# Variants of an antibody Fv against a bacterial DUF3127 domain-containing protein

The target is a bacterial DUF3127 domain-containing protein: METKILKVVRQGEAFGVQSSKTENGTIQKCNIVLREMGGSKFENEYVCAMLGNLAACRFYEGDVVAATLRFSTHEYQNQVFQEILCTDIVKLNK

The starting Fv, numbered sequentially along each chain, is: VH: QITLKESGPTLVKPTQTLTLTCTFSGFSLDDEEMFNSWIRQPPGKALEWLASIYSNDKKSYNPSLKSRLTVTKDTSKNQVVLTMTNMDPVDTATYYCARTYRHFFLYWGQGTLVTVSS VL: DIQMTQSPSSLSTSVGDRVTITCRASQDVDYELAWYQQKPGKAPKLLIYDAFNLLSGVASRFSGSGSGTDFTFTISSLQPEDVATYFCQQKLGMPYTFGQGTKLEIK

The predicted pose of the binder on its target:
Amino acid sequence: METKILKVVRQGEAFGVQSSKTENGTIQKCNIVLREMGGSKFENEYVCAMLGNLAACRFYEGDVVAATLRFSTHEYQNQVFQEILCTDIVKLNK
Amino acid sequence: QITLKESGPTLVKPTQTLTLTCTFSGFSLDDEEMFNSWIRQPPGKALEWLASIYSNDKKSYNPSLKSRLTVTKDTSKNQVVLTMTNMDPVDTATYYCARTYRHFFLYWGQGTLVTVSS
Amino acid sequence: DIQMTQSPSSLSTSVGDRVTITCRASQDVDYELAWYQQKPGKAPKLLIYDAFNLLSGVASRFSGSGSGTDFTFTISSLQPEDVATYFCQQKLGMPYTFGQGTKLEIK
């Protein structure tokens, strides 16, 4: 996992998804788009998932955040999925 | 390496109960990241999700069909079974089982056409 | 239920042409959308997940874009083996619903 200082591009609404990993069988999710702050027009952007209690956190376009991102893959019989999970996020000053 | 195969009757009379079995190979039904679904496709029409069953035995059903559907699994046989009651000619469709990852239908069986007619 | 409406319903074009198919959701589905390819008599095959992520092993000429209610599927240069029906699927809410499909042919 890696912590980055990023700018919030947008955040979607939270919604419930089915999950076999929880005893209740559901978990909250939202997507957040984060961008690197290097000043280039080609800066990296990330569409990240936030799960559980993090999905309830609200950030707005232009917010500067410290975000911890887990970049992972899941391979299942020659099919590879790319995932970016935001595991921690905090708004910095402004 | 992963295969799914639907089996059951191809012709059913109206009012009868349809029972379809999906037999899997190449994976375990107790995988926490994956679950199993049934989807049907009437000839020339859109796919319709019917039901899903998770590794923890939780079940989800299409609300429009919930009273007619039952899904179960047998982990020791790598099987998932769909039962649909009170079949009608409008239920004529190809029925697919699928292995589902994060609500995408990743691996599909070849499908079985079920015709409902007298 | 979230309705998924595709446009066009069918398309006939030439090898090498750019193909664009749209999918509209009746409500905001964020990025929770997939694209499938279905050849006649075959089961569907997943191509794109989370609106824009290409599944491994899928040709780079395929792409997806959009979020919310309006989504686009693109084949940058049509190949003979791309003749199929293509459809979208939302996974935001139950029941999971599919577009009616776009039949793609080569003229």

All structures, and every judgement of whether a mutation strengthens, weakens or preserves binding, are computed rather than measured.

## VL p.Leu55Phe

Carrying VL p.Leu55Phe, the Fv is predicted to bind worse than the starting design, which remains the template, the best design so far. VL Leu55, in CDR-L2, rests against target Gln79 and Phe81. The variant cannot be placed reliably on the target; the larger, rigid ring may not fit where leucine does.

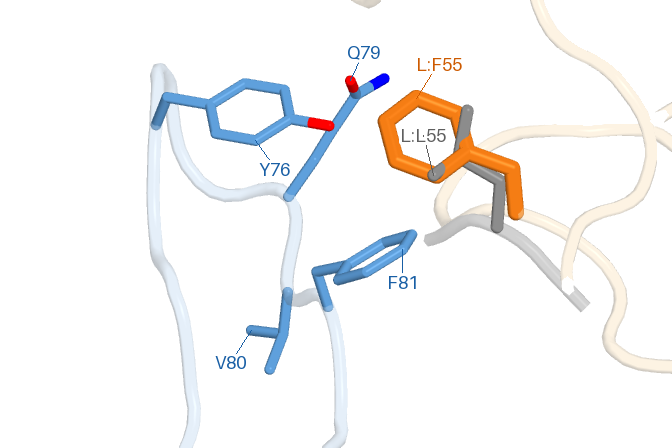
VL p.Leu55Phe, with the old side chain in gray, the new in orange, and target Tyr76, Gln79, Val80 and Phe81 in blue. The close-ups each come from a single predicted structure, whose polar contacts are dashed; the text counts only contacts that most of the models share.

## VH p.Tyr101Asn

VH p.Tyr101Asn amounts to a predicted setback. In CDR-H3, VH Tyr101 lies against target His74 and Phe81. The variant's binding mode is uncertain, but a short polar amide is plausibly a poor partner for these aromatic rings.

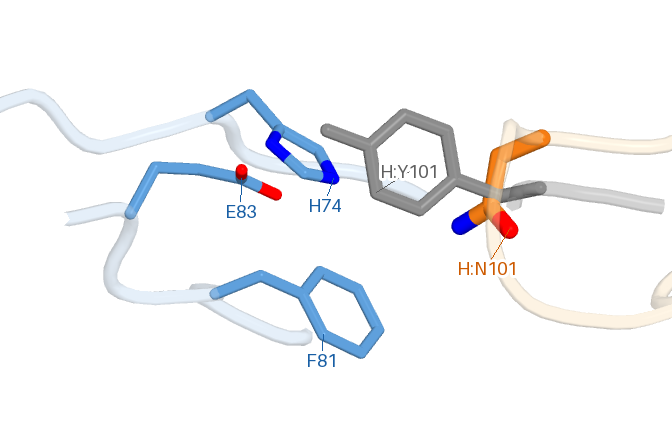
VH p.Tyr101Asn beside target His74, Phe81 and Glu83.

## VH p.Glu32Tyr

The modelled interaction between the target and the VH p.Glu32Tyr variant suffers. VH Glu32, in CDR-H1, hydrogen-bonds to target Ser20 through its own backbone, which tyrosine could in principle also do. With no dependable structure for the variant, the contacts leave the loss unexplained.

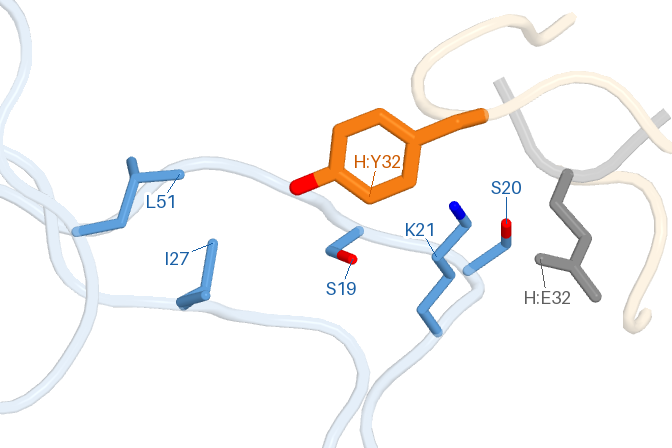
VH p.Glu32Tyr near target Ser19, Ser20 and Lys21.

## VL p.Tyr49Ile

With VL p.Tyr49Ile, the Fv is expected to bind less well than the template. The framework residue VL Tyr49 packs against target Phe81 and hydrogen-bonds to the backbone of target Gln82. The new contacts cannot be assigned with confidence, but isoleucine has neither a ring nor a hydroxyl with which to reproduce the old ones.

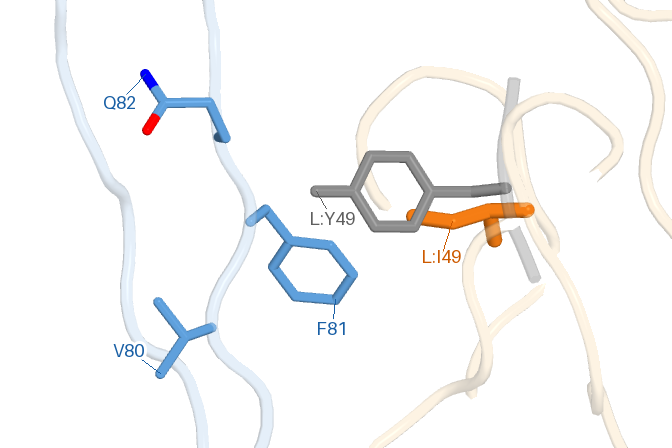
VL p.Tyr49Ile with target Val80, Phe81 and Gln82.

## VH p.Met34Gly

The computed verdict on VH p.Met34Gly is an improvement, and this variant becomes the template. VH Met34, in CDR-H1, packs against target Tyr76, whereas glycine only grazes it. Target Tyr76 instead gains packing from VH Glu33 and Leu106 and a hydrogen bond from VH Arg99.

Removing the methionine side chain may let this ring settle among other partners. That apparently outweighs the hydrogen bonds lost between VH Glu32 and target Ser20, VH Tyr107 and the target Tyr76 backbone, and VL Ser56 and the target Asn78 backbone.

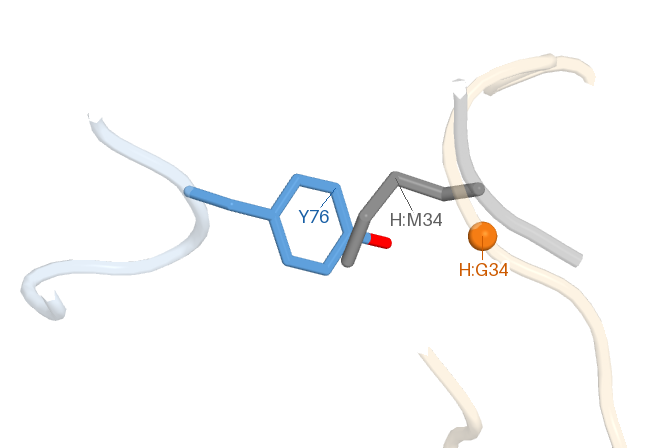
VH p.Met34Gly beside target Tyr76.

## VL p.Tyr49Phe

Predicted binding weakens with VL p.Tyr49Phe, so tyrosine stays. Phenylalanine still meets target Phe81 but cannot hydrogen-bond to the backbone of target Gln82. Among other shifts, VH Leu106 loses contact with target Gln79 and Phe81. Since isoleucine and phenylalanine both fare worse, the hydroxyl probably contributes something that hydrophobic packing alone cannot.

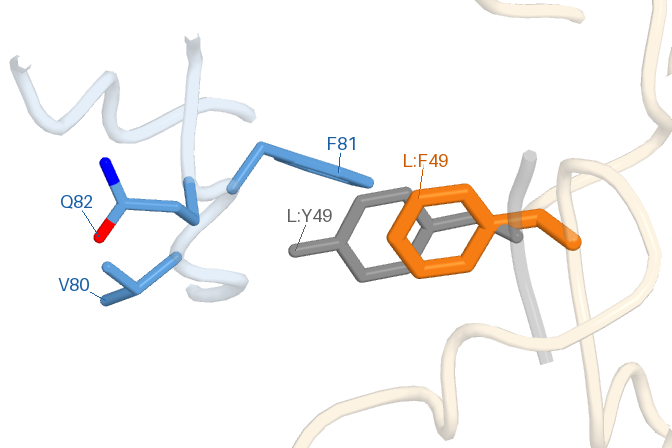
VL p.Tyr49Phe with target Val80, Phe81 and Gln82.

## VH p.His103Gln

Carrying VH p.His103Gln, the Fv is predicted to bind better than the template, and the mutation is carried forward. In CDR-H3, histidine packs against target Val17 and Gln18 and hydrogen-bonds to the latter's backbone. Glutamine keeps only that bond in this model, while VH Asn56 gains contact with target Ser20 and VH Lys58 bonds to the target Glu23 backbone. A flexible amide may satisfy the same backbone group while letting CDR-H2 approach the target loop.

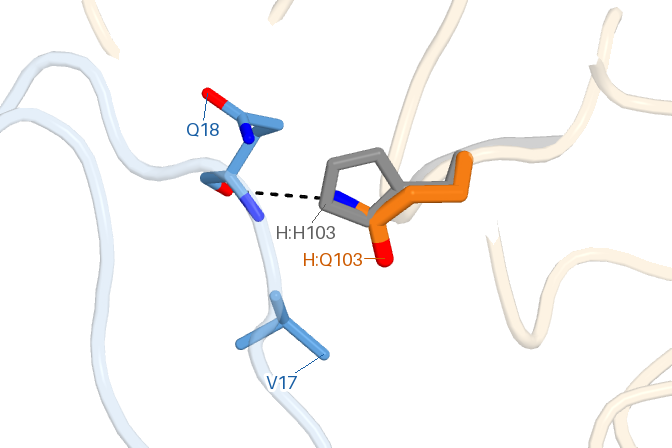
VH p.His103Gln beside target Val17 and Gln18.

## VH p.Leu106Met

VH p.Leu106Met registers as a computed setback and is not retained. VH Leu106, in CDR-H3, touches target Tyr76, Gln79 and Phe81; methionine keeps the last two but loses Tyr76. Both side chains are hydrophobic, so leucine's branched shape seems to be what suits this site.

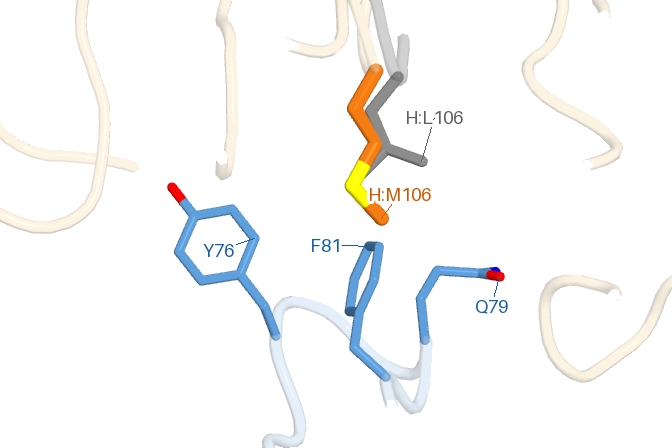
VH p.Leu106Met among target Tyr76, Gln79 and Phe81.

## VH p.Tyr54Leu

The modelled interaction benefits greatly from VH p.Tyr54Leu, which joins the template. Tyrosine at this CDR-H2 position packs only against target Gln18, whereas leucine also reaches target Ser19, Ser20 and Gly25. Target Gln18 further gains packing from VH Phe35 and a hydrogen bond from VH Ser60, and VH Lys58 meets target Asn24, although VH Glu32 parts from target Lys21.

A smaller residue thus touches more of the target, which suggests that the tyrosine ring holds this loop away from the Fv.

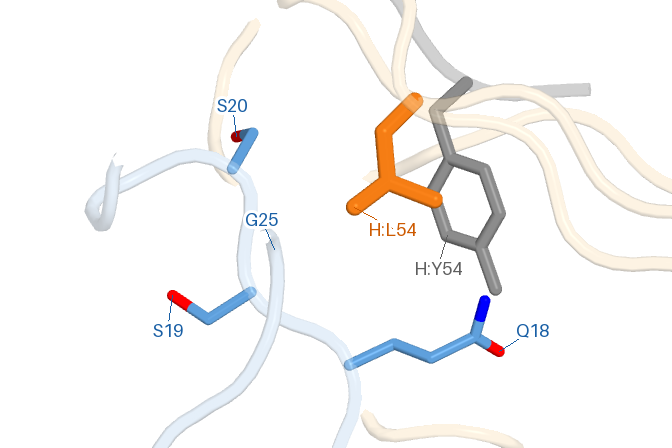
VH p.Tyr54Leu with target Gln18, Ser19, Ser20 and Gly25.

## VH p.Ser60Arg

With VH p.Ser60Arg, the Fv is expected to bind much like the template, which is unchanged. Arginine preserves this CDR-H2 position's hydrogen bond to target Gln18 and adds another to the target Asn24 backbone. However, VH Leu54 loses its packing with target Gln18 and Ser19, and VL Tyr96 its bond to target Gln18. Gains and losses appear to cancel.

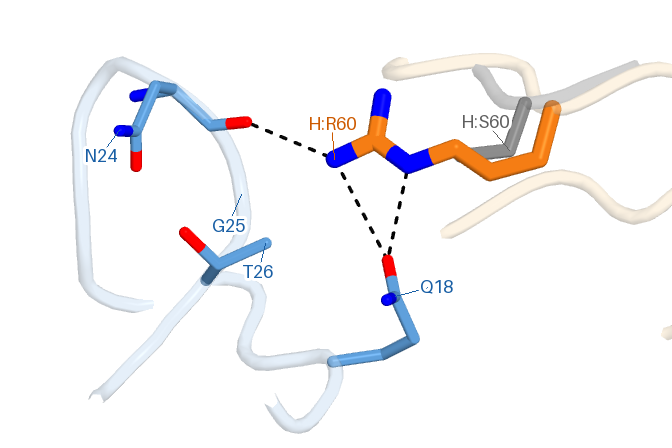
VH p.Ser60Arg near target Gln18, Asn24, Gly25 and Thr26.

## VH p.Lys58Thr

VH p.Lys58Thr is predicted to be a neutral change and is not adopted. VH Lys58, in CDR-H2, lies against target Asn24 and Gly25, while the shorter threonine reaches only Gly25. Neither lysine's length nor its charge seems essential here.

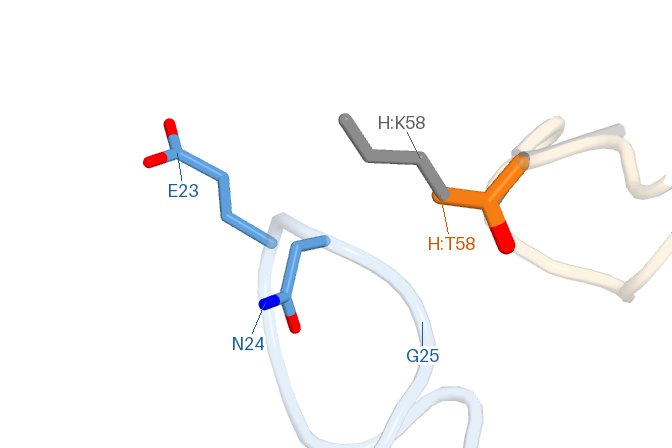
VH p.Lys58Thr beside target Glu23, Asn24 and Gly25.

## VH p.Tyr101Phe

The computed interaction is essentially unaffected by VH p.Tyr101Phe, and the template keeps tyrosine. VH Tyr101 now packs against target Tyr76 and Phe81; phenylalanine retains both and adds target His74. Set beside the asparagine variant, this suggests that the ring matters and that the hydroxyl, unlike that of VL Tyr49, is dispensable.

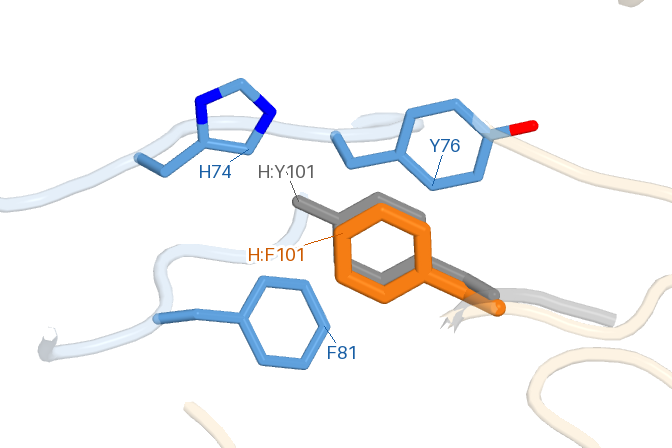
VH p.Tyr101Phe among target His74, Tyr76 and Phe81.

## VH p.Arg99Glu

Carrying VH p.Arg99Glu, the Fv is predicted to bind about as well as the template, so arginine remains. Either residue at this CDR-H3 position hydrogen-bonds to target Tyr76. A tyrosine hydroxyl can both donate and accept hydrogen bonds, which may explain why reversing the charge is tolerated.

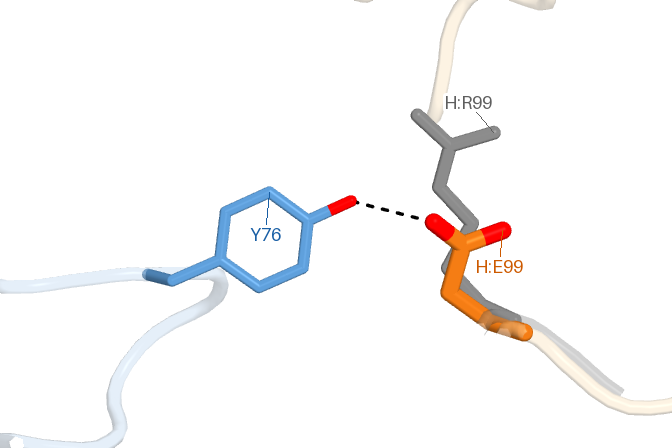
VH p.Arg99Glu beside target Tyr76.

## VL p.Glu32Tyr

The prediction for VL p.Glu32Tyr is a severe setback, and the mutation is dropped. VL Glu32, in CDR-L1, forms a salt bridge with target Lys29, hydrogen-bonds to target Asn31 and packs against target Phe15. No trustworthy arrangement emerges for the variant. A bulky neutral ring cannot form the salt bridge, and losing the acid may also leave the nearby positive charges of VL Lys91 and target Lys29 uncompensated.

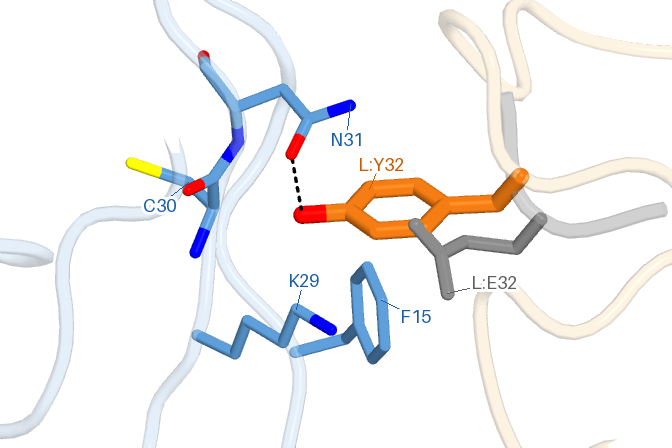
VL p.Glu32Tyr with target Phe15, Lys29, Cys30 and Asn31.

## VL p.Ser56Tyr

Modelled binding is little altered by VL p.Ser56Tyr, which is not carried forward. VL Ser56, in CDR-L2, hydrogen-bonds to target Gln79 and to the backbone of target Val80, against which it also packs. Tyrosine keeps only the packing. New hydrogen bonds from VH Asp31 to target Gln77 and from the VH Gly34 backbone to target Tyr76 may compensate.

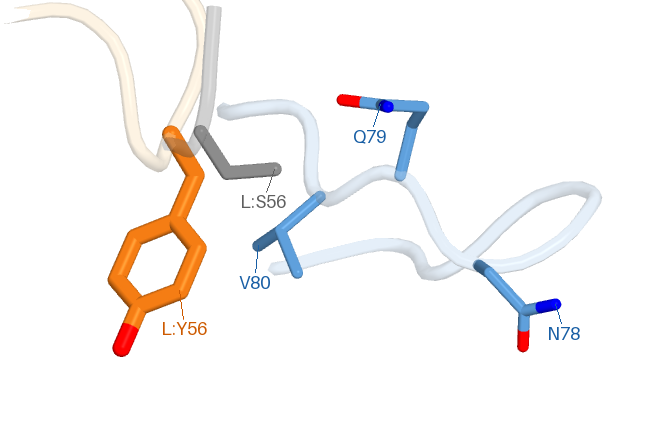
VL p.Ser56Tyr near target Asn78, Gln79 and Val80.

## VH p.Phe104Met

With VH p.Phe104Met, the Fv is expected to bind better than the template and takes its place. VH Phe104, in CDR-H3, has no persistent contact with the target, and methionine merely brushes target Phe81. Hydrogen bonds appear from VH Asp31 to target Gln77 and from the VH Gly34 backbone to target Tyr76, but these also accompany the neutral VL p.Ser56Tyr. The contacts therefore do not fully explain the gain, which may reflect an easier fit of CDR-H3 within the Fv.

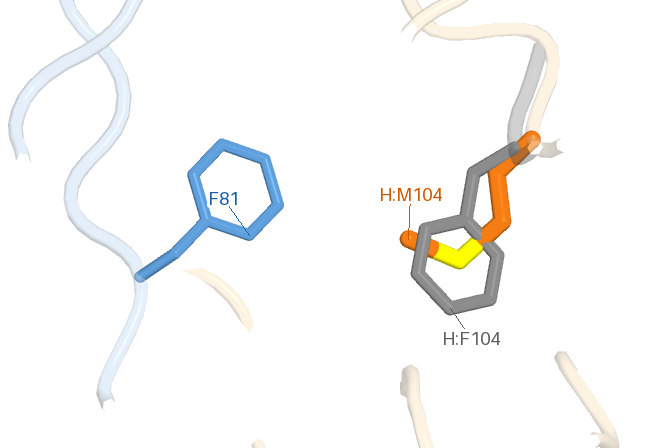
VH p.Phe104Met beside target Phe81.

## VH p.Tyr101Gly

VH p.Tyr101Gly is a predicted step backward, and the template stands. Glycine gives up the tyrosine's packing against target Tyr76 and Phe81, and VL Ser56 loses its hydrogen bonds to target Gln79 and Val80. Fresh contacts, including VH Glu33 with target His74 and VH Arg102 with target Phe81, apparently cannot replace the ring.

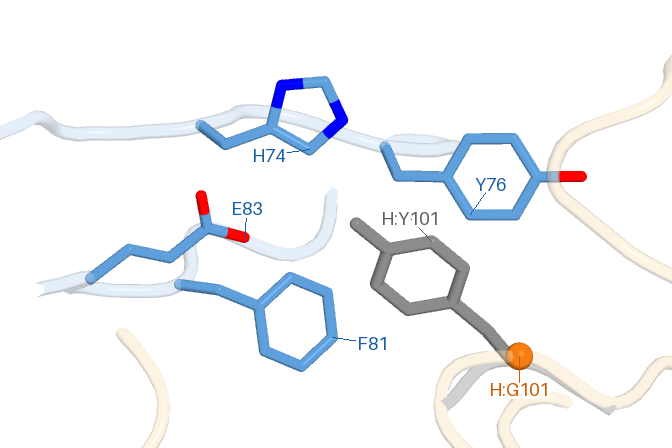
VH p.Tyr101Gly with target His74, Tyr76, Phe81 and Glu83.

## VH p.Tyr101Phe on the VH Met104 template

The computed interaction is again about the same with VH p.Tyr101Phe, and tyrosine is kept. Phenylalanine preserves the packing against target Tyr76 and Phe81 and adds target His74, as before. Its tolerance on both templates, against losses with asparagine and glycine, supports a preference for an aromatic side chain.

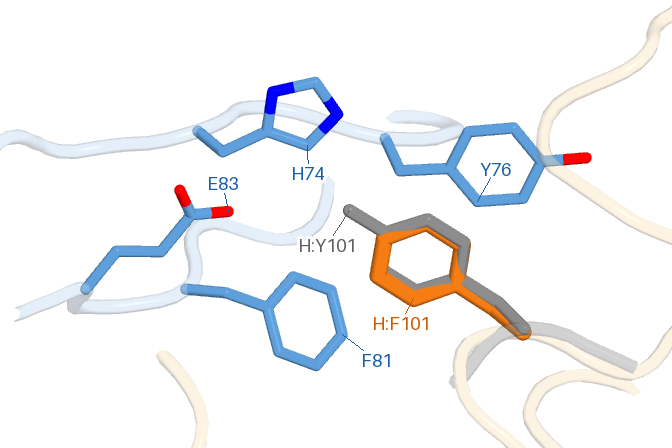
VH p.Tyr101Phe with target His74, Tyr76, Phe81 and Glu83.

## VH p.Met34Gly + p.Tyr54Leu + p.His103Gln + p.Phe104Met

The best design overall carries VH p.Met34Gly + p.Tyr54Leu + p.His103Gln + p.Phe104Met, with VL unchanged. It is predicted to bind far better than the starting Fv, and its interface is modelled with confidence.

Its sequence is: VH: QITLKESGPTLVKPTQTLTLTCTFSGFSLDDEEGFNSWIRQPPGKALEWLASILSNDKKSYNPSLKSRLTVTKDTSKNQVVLTMTNMDPVDTATYYCARTYRQMFLYWGQGTLVTVSS VL: DIQMTQSPSSLSTSVGDRVTITCRASQDVDYELAWYQQKPGKAPKLLIYDAFNLLSGVASRFSGSGSGTDFTFTISSLQPEDVATYFCQQKLGMPYTFGQGTKLEIK

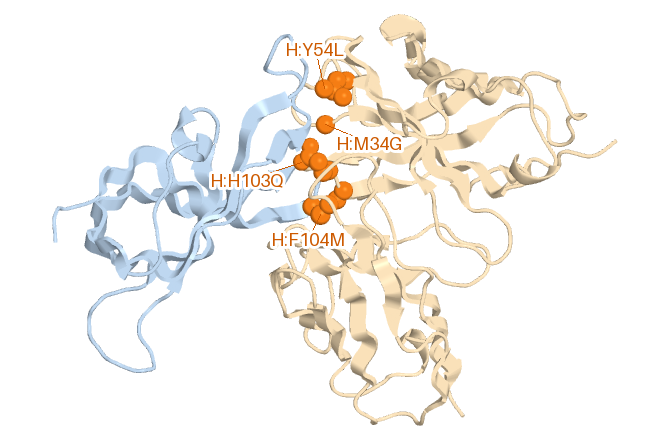
The whole final complex, with the target in pale blue, the Fv in pale orange and the side chains that differ from the start as orange spheres.

Around target Tyr76 and Phe81, the predictions favor an aromatic ring at VH 101, leucine at VH 106 and VL 55, and a tyrosine at VL 49 that can bond to the target Gln82 backbone. They also prefer glycine to methionine at VH 34, probably to leave room for target Tyr76, and methionine to phenylalanine at VH 104. Along target Gln18 to Gly25, they favor leucine at VH 54, the largest gain, and glutamine at VH 103 to engage the target backbone. Opposite target Lys29 and Asn31, they favor the acidic VL Glu32, whose replacement brings the largest loss.

VH 58, 60 and 99 and VL 56 each tolerate the one alternative tried, without predicted benefit. The changes to avoid, by these predictions, are stripping the ring from VH 101 or the hydroxyl from VL 49, exchanging VH Leu106 for methionine, and introducing bulky aromatic side chains at VH 32, VL 55 or, above all, VL 32.